The starting design was a 123-residue nanobody set against the ATP synthase epsilon chain from Clostridiaceae. No binder described here was made or assayed, so the structures and the effects on binding are all predictions.

Target sequence: MANNIKLSILTPQKTFYVGDVKEIITRTVEGEIGILPNHTDLVAFLTPTETILVEEDGSRKKVFTSTGILNVGESEVSFMCDASEWPDEIDIQRAETAKERAEKRLKTSNNIDVKRAELSLSRALARIKTKND

Starting nanobody: QVQLQESGGGLVQPGGSLRLSCAASGDFLSVDLVGWYRQAPGHQRELVAVKFGDSITNYTESVKGRFTISRDNARKMVYLQMNSLKPEDTAVYYCNAARLVNGRIPNPDSEYWGQGTQVTVSS

Co-folded model of the target and the binder:
């Protein structure tokens, strides 16, 4: 029986994180999910969120994770994200600008892809929350 | 520190196989994470495979089931076995190694890159 989760967070460009954690709190298209050791196997689609990693000592690391694929196995979990960022890597001014741009698109045009604008807003809000939280 | 040198690239027909080798010198045994990345013309360098100890091995989706990363500490080698090669696998392949602290690469001095080896899969 595993006492920890062996976690990897990967993006197309790099290995972002590899380590042991005791709990992962993240968000999929189905909603928020908490993952503990020996979780039922699943594959899910991630949505932009602040992902929380709970370490052995109970401390929490916060990380921005964007869209991607979550693979959960018995004692291993992998994130294959389009992007991931630590709070100190987030440029808050760029995130605020992206938020404002997405909000304007949602308010001002019938011809804009609403789904794309909503996703852009979601990424911006998740970055802002990860930086500020 | 650690120096990395790739070899084994070349020209191969679709469906063929190649084995890339990465020879390490220096303090390779202190390295926690080894990997292979690739860069096609006009594209960003992308992750292909990564291995952390004996417990974690991950691949980008497009190569799962076809590529295998391995590490030989006695010989100070990292390998990438590439089977069922496709034209879209054409790229310069880079060996990568890193020391981790708290799950992260703590600074640029803890990450090492080779010079790259060309793999070309002809149509």
């Amino acid at each position: 029986m595993a006492n920890n989760i062996k976690l990897s967070i990967l993006t197309p460009q790099k290995t972002f994180y590899v380590g042991d954690v005791k709990e992962i709190i993240t968000r999929t298209v189905e909603g928020e999910i908490g993952i503990l050791p020996n979780h039922t196997d699943l594959v899910a689609f991630l949505t932009p969120t602040e992902t929380i990693l709970v370490e052995e000592d109970g401390s929490r690391k916060k990380v921005f994770t964007s869209t991607g694929i979550l693979n959960v196995g018995e004692s291993e979990v992998s994130f294959m994200c389009d992007a991931s960022e630590w709070p100190d890597e987030i440029d808050i001014q760029r995130a605020e600008t992206a938020k404002e741009r997405a909000e304007k698109r949602l308010k001002t045009s019938n011809n804009i892809d609403v789904k794309r604008a909503e996703l852009s807003l979601s990424r911006a809000l998740a970055r802002i929350k990860t930086k500020n939280d | 520190q650690v120096q990395l040198q790739e070899s084994g690239g070349g020209l191969v027909q679709p469906g063929g196989s190649l084995r890339l080798s990465c020879a390490a010198s220096g303090d390779f045994l202190s390295v926690d994470l080894v990997g292979w990345y690739r860069q096609a013309p006009g594209h960003q360098r992308e992750l292909v495979a990564v291995k952390f100890g004996d417990s974690i091995t991950n691949y980008t989706e497009s190569v799962k089931g076809r590529f295998t990363i391995s590490r030989d500490n006695a010989r100070k080698m990292v390998y990438l076995q590439m089977n069922s090669l496709k034209p879209e696998d054409t790229a310069v392949y880079y060996c990568n190694a890193a020391r981790l602290v708290n799950g992260r690469i703590p600074n640029p001095d803890s990450e090492y890159w080779g010079q790259g080896t060309q793999v070309t899969v002809s149509s």

Numbering runs sequentially along each chain, without an antibody scheme. The nanobody lay across the target's N-terminal strands. Its framework residues Y37 and L47 met the target's stretch from L10 to T15, while CDR2 touched K6, S8 and L10. L33 of CDR1 rested on target T15, and CDR3 ran past V18, with its R104 reaching W86 and D88.

## Step 1: L100A

L100A, in CDR3, was predicted to be beneficial and gave a new incumbent. The leucine had packed against target V18, which the alanine only grazed. Binder R104 gained a salt bridge to target E89, while binder N102 lost a hydrogen bond to K61. The smaller side chain may have let the loop settle differently.

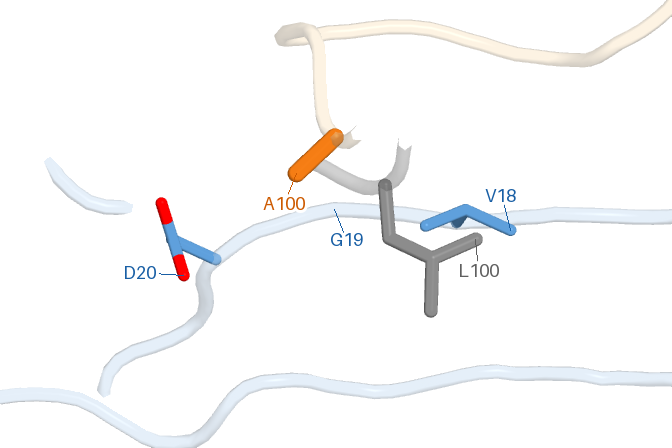
L100A near target V18, G19 and D20, with the old binder laid onto the new pose, the old side chain gray, the new one orange and target residues blue. Each close-up shows one of several predicted models, with close polar atoms joined by dashes; a bond that most other predictions lack is treated as absent in the text.

## Step 2: S55R

With S55R in CDR2, the modelled interface improved, and the change was kept. The serine had been only just within reach of target E76, whereas the arginine formed a salt bridge with D41. A long cationic side chain plausibly suited this acidic neighborhood. Elsewhere, binder N102 gained a backbone hydrogen bond with target V18, and R104 let go of E89.

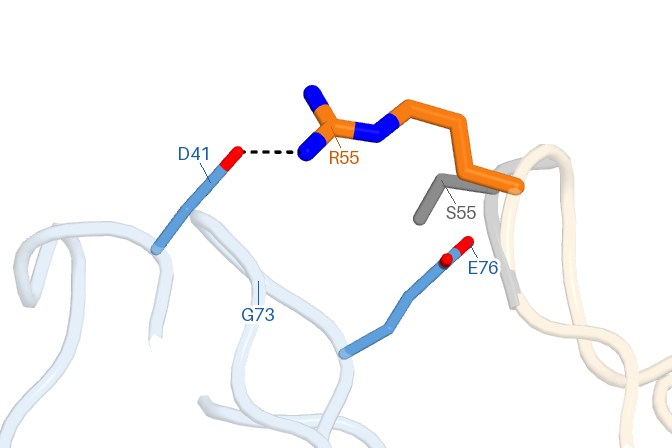
S55R with target D41, G73 and E76.

## Step 3: I56Y

I56Y brought a large predicted loss and was discarded. This CDR2 isoleucine had nestled against target N71, E76, V77 and S78. The tyrosine variant could not be placed reliably, so I can only infer that the ring was too bulky for the site.

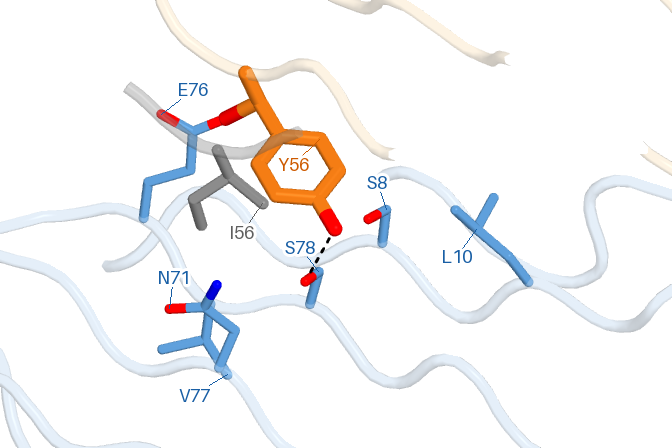
I56Y with target S8, L10, N71, E76, V77 and S78.

## Step 4: D32Y and R55S

D32Y in CDR1, together with R55S, underperformed the incumbent in silico. The tyrosine packed on target K6 and E76 and hydrogen-bonded to E76, but gave up the aspartate's salt bridge with K6. The serine likewise traded the D41 salt bridge for hydrogen bonds to E76, and CDR3 lost contacts at V18 and G19. The reversal at 55 probably contributed, given step 2, but the tyrosine's share is unknown.

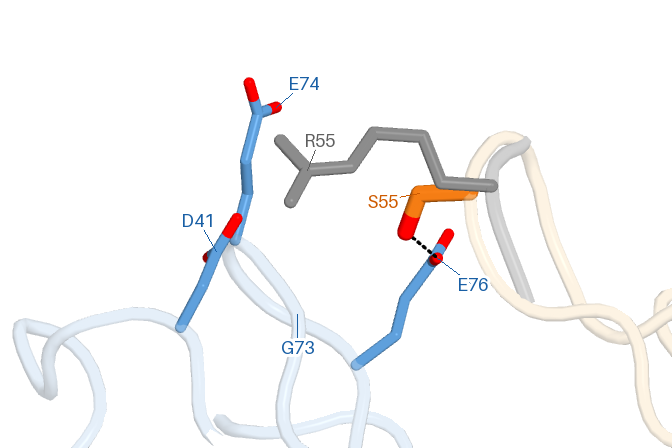
R55S with target D41, G73, E74 and E76.

## Step 5: S30R

S30R was predicted to be neutral, and the serine stayed. Neither side chain at this CDR1 position made lasting contact with the target, so the added charge apparently had no partner.

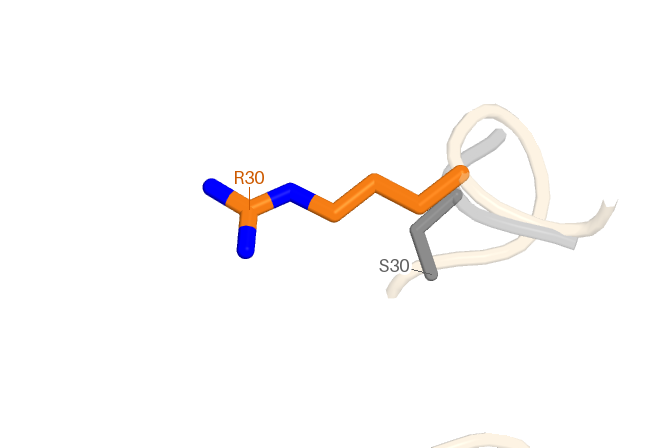
S30R, with no target residue near enough to draw.

## Step 6: R55N and E111H

The modelled interface deteriorated sharply under R55N and E111H, and both were dropped. Binder R55 had been paired with target D41, while E111 in CDR3 had merely brushed T15. Losing the arginine is the more obvious suspect, but the variant had no dependable pose and the changes were not separated.

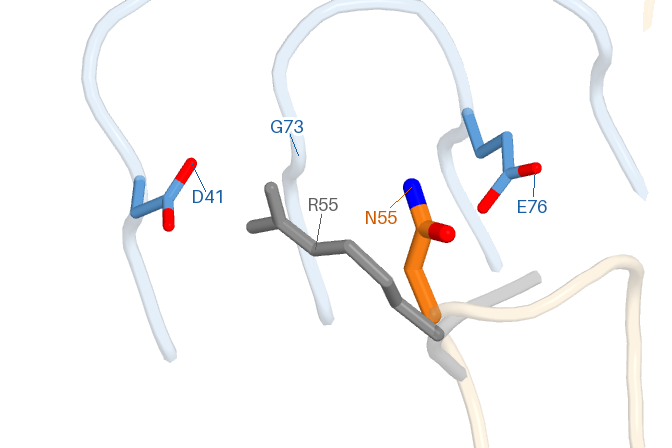
R55N near target D41, G73 and E76, with the variant laid onto the earlier design's pose.

## Step 7: A100D

A100D made essentially no difference in silico and was not adopted. The alanine by now packed on target V18 and G19. The aspartate kept only G19 and sat close to the like charge of D20. Backbone hydrogen bonds also shifted, with binder G103 replacing V101 at target V18 and I105 pairing with F16, which may have offset the repulsion.

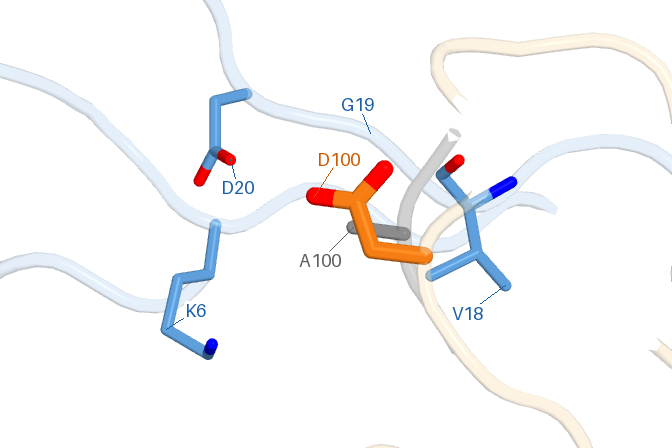
A100D with target K6, V18, G19 and D20.

## Step 8: D54W and N102R

Combining D54W in CDR2 with N102R in CDR3 gave a predicted loss, so the incumbent stood. The tryptophan kept the backbone hydrogen bond to target E76 and packed against that residue, removing an acid-to-acid approach. The arginine found target E56, but abandoned the asparagine's hydrogen bonds to Y17, V18, D20, E55 and K61. That may have been a poor trade, though neither change was tried alone.

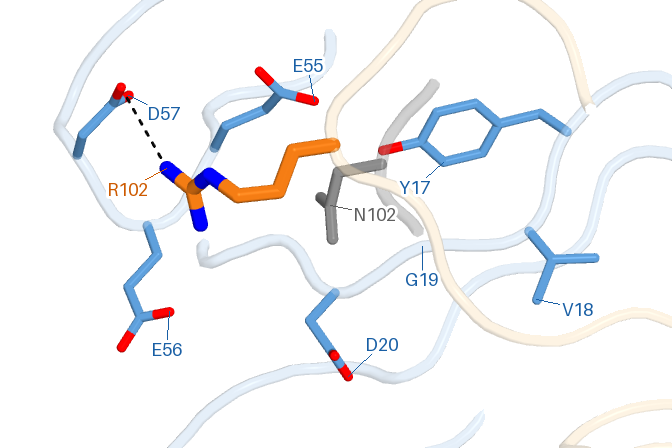
N102R with target Y17, V18, G19, D20, E55, E56 and D57.

## Step 9: I105V

I105V, in CDR3, was predicted to be neutral and was set aside. The valine retained the isoleucine's packing on target T15 and Y17 but no longer reached F16. Binder N102 also lost hold of E55 and K61, suggesting that these contacts were dispensable.

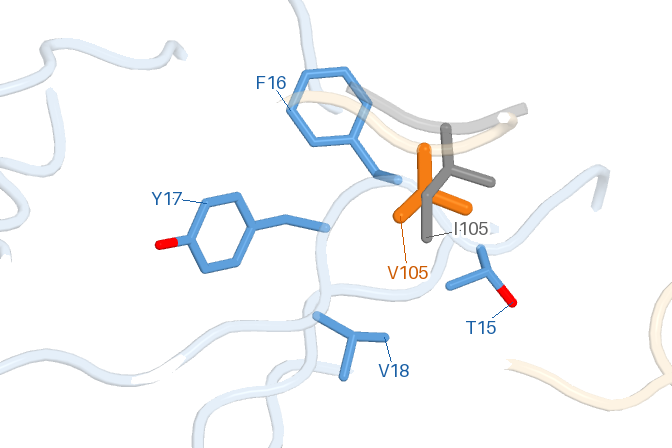
I105V with target T15, F16, Y17 and V18.

## Step 10: F52W and D54L

The CDR2 pair F52W and D54L was predicted to be strongly deleterious and went no further. Binder F52 had lain across target K6, L7 and S8, and D54 had hydrogen-bonded to E76 through its backbone. The larger indole may not have fitted against that strand, but with no trustworthy pose, the leucine could equally be responsible.

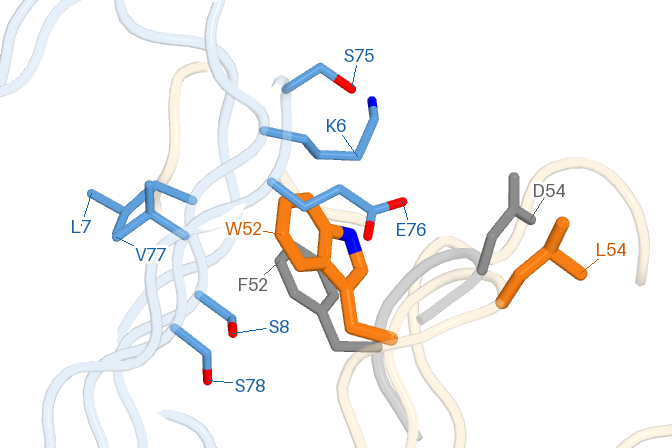
F52W and D54L near target K6, L7, S8, S75, E76, V77 and S78, with the variant laid onto the earlier design's pose.

## Step 11: D54R and N58E

D54R and N58E, both in CDR2, produced a predicted gain and were carried forward. The arginine preserved the backbone hydrogen bond to target E76 without the aspartate's like charge. The glutamate kept the asparagine's hydrogen bond to S78 and packing on M80, and its longer chain also reached L10. Binder Y37 added a hydrogen bond to target T15. Charge relief and extra packing could both have helped, although the earlier pairs that removed D54 had fared poorly, so its removal guaranteed nothing.

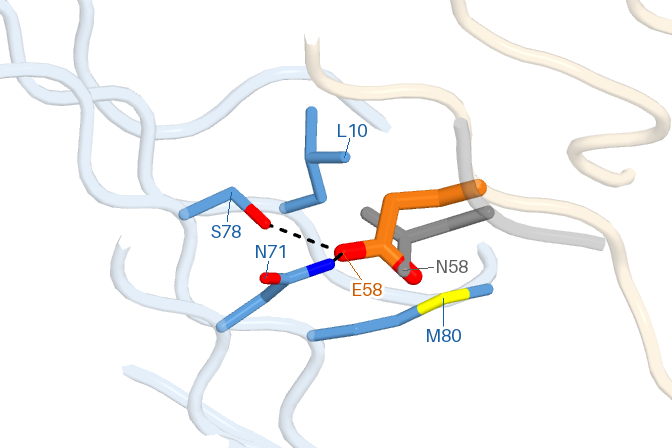
N58E with target L10, N71, S78 and M80.

## Step 12: A98V and I105L

With A98V and I105L in CDR3, the nanobody outperformed the incumbent in silico and replaced it. The alanine had scarcely met target V18, whereas the valine packed on both T15 and V18. The leucine held T15 and Y17 and released F16. Better filling at 98 is the natural reading, but the valine was not tested alone.

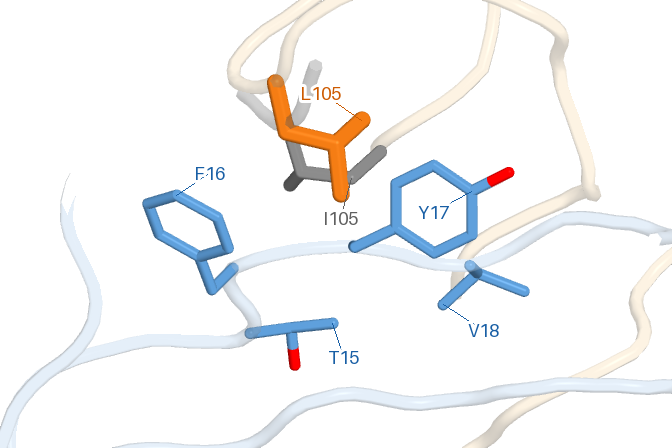
I105L with target T15, F16, Y17 and V18.

## Step 13: N102Y and R104W

N102Y with R104W led to a large predicted loss, and neither was retained. Binder N102 was by then only marginally in contact, but R104 packed on target W86 and formed a salt bridge with D88. Neither aromatic replacement engaged the target steadily, and binder L105 came away from T15 and Y17. I suspect that losing the arginine's anchorage loosened the loop, though the tyrosine may have contributed.

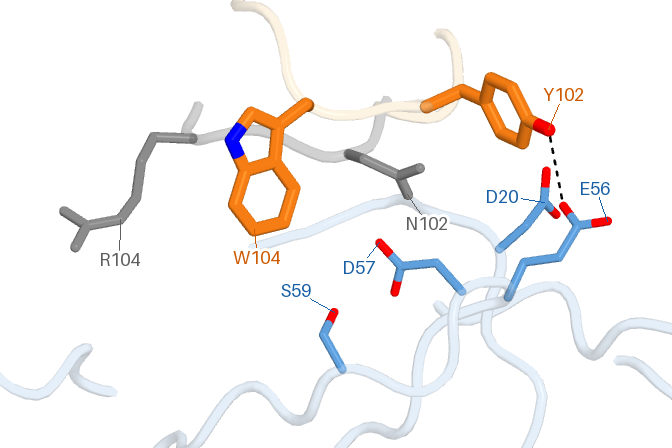
R104W and N102Y near target D20, E56, D57 and S59, with the old binder laid onto the new pose.

## Step 14: R55D and V98E

The modelled interface deteriorated with R55D and V98E, leaving the incumbent in place. Binder R55 now lay along target G73 and E74, hydrogen-bonding to N71 and the backbone of V72 and G73. The aspartate kept only the backbone bond to E76 and brought a like charge next to it. The glutamate at 98 touched target T15 but lost V18, as did binder L33. Either acid could have been mismatched, one beside a carboxylate and the other beside a hydrophobic residue.

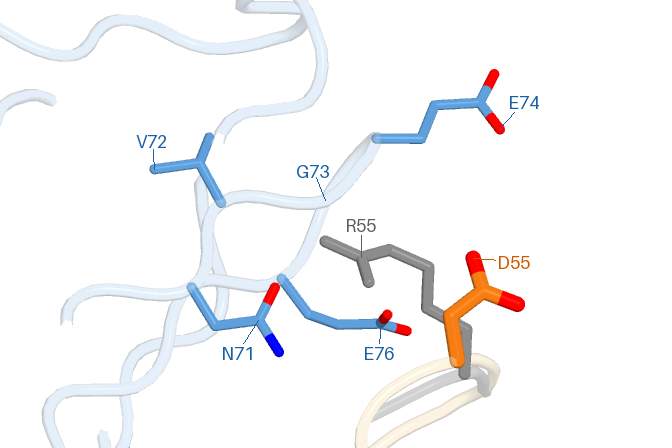
R55D with target N71, V72, G73, E74 and E76.

## Step 15: G53R

G53R in CDR2 left the prediction about level and was not kept. The glycine had hardly reached target E76. The arginine formed a salt bridge with it but also pressed against the positive K6, which lost its pairing with binder D32. These effects may have cancelled.

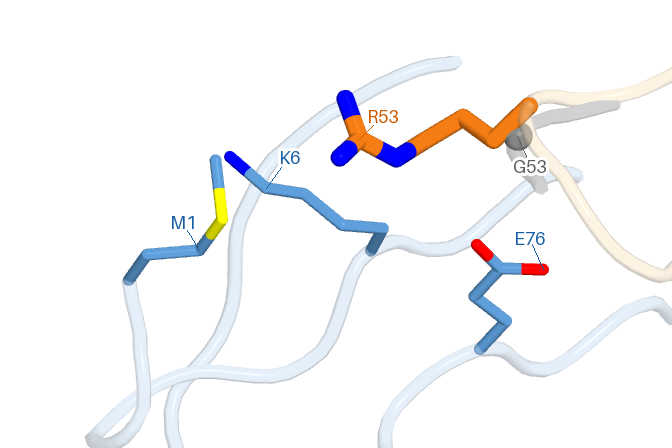
G53R with target M1, K6 and E76.

## Step 16: L33D

L33D in CDR1 was predicted to be severely deleterious and was rejected. The leucine had packed on target V18, while the aspartate hydrogen-bonded to S8 instead. Binder L47 also left target L10, and A100 left G19. Placing a carboxylate in this largely nonpolar contact probably cost more than the hydrogen bond repaid.

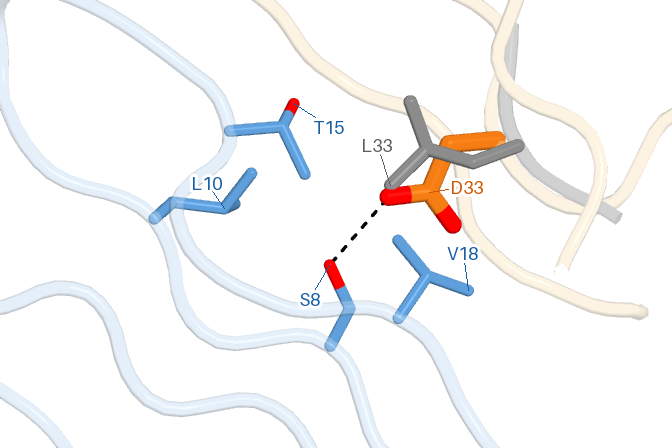
L33D with target S8, L10, T15 and V18.

## What the target wants

The best design was the incumbent from step 12, carrying D54R, S55R, N58E, A98V, L100A and I105L. It far outperformed the start in silico, and its interface was confidently modelled.

Final nanobody: QVQLQESGGGLVQPGGSLRLSCAASGDFLSVDLVGWYRQAPGHQRELVAVKFGRRITEYTESVKGRFTISRDNARKMVYLQMNSLKPEDTAVYYCNAVRAVNGRLPNPDSEYWGQGTQVTVSS

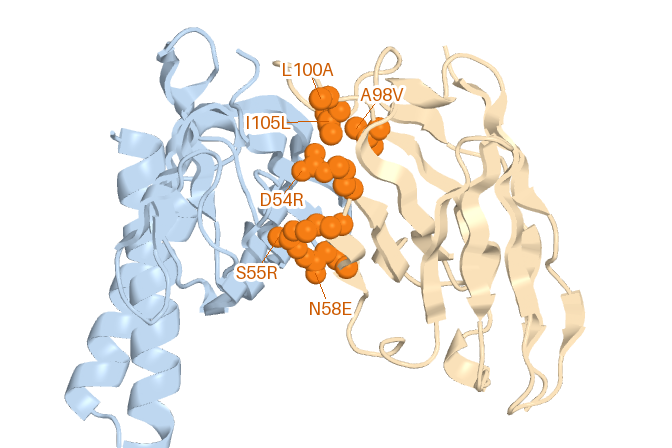
The final complex, with the target pale blue, the binder pale orange and the side chains that differ from the start as orange spheres.

The predictions favor nonpolar cover for the target's T15, Y17 and V18, supplied by binder L33, V98 and L105, with alanine preferred to leucine at 100. Binder V101 paired with the backbone of target V18. Framework Y37 and L47, never varied, held the stretch from L10 to T15.

In CDR2, the models favor keeping F52 on target K6 to S8 and the compact I56 on E76 to S78. Arginine suited binder position 55, beside the acidic E74 and E76, while R54 and E58 were supported only as a pair. The best design also kept binder D32 paired with target K6, and R104 against W86 and D88.

The clearest things to avoid, by prediction, are an acid at binder position 33 and tyrosine at 56. Paired changes also caution against replacing R55 or R104, enlarging F52 or putting an acid at 98. New salt bridges were not enough in themselves, since those from arginines at 53 and 102 came with no predicted gain.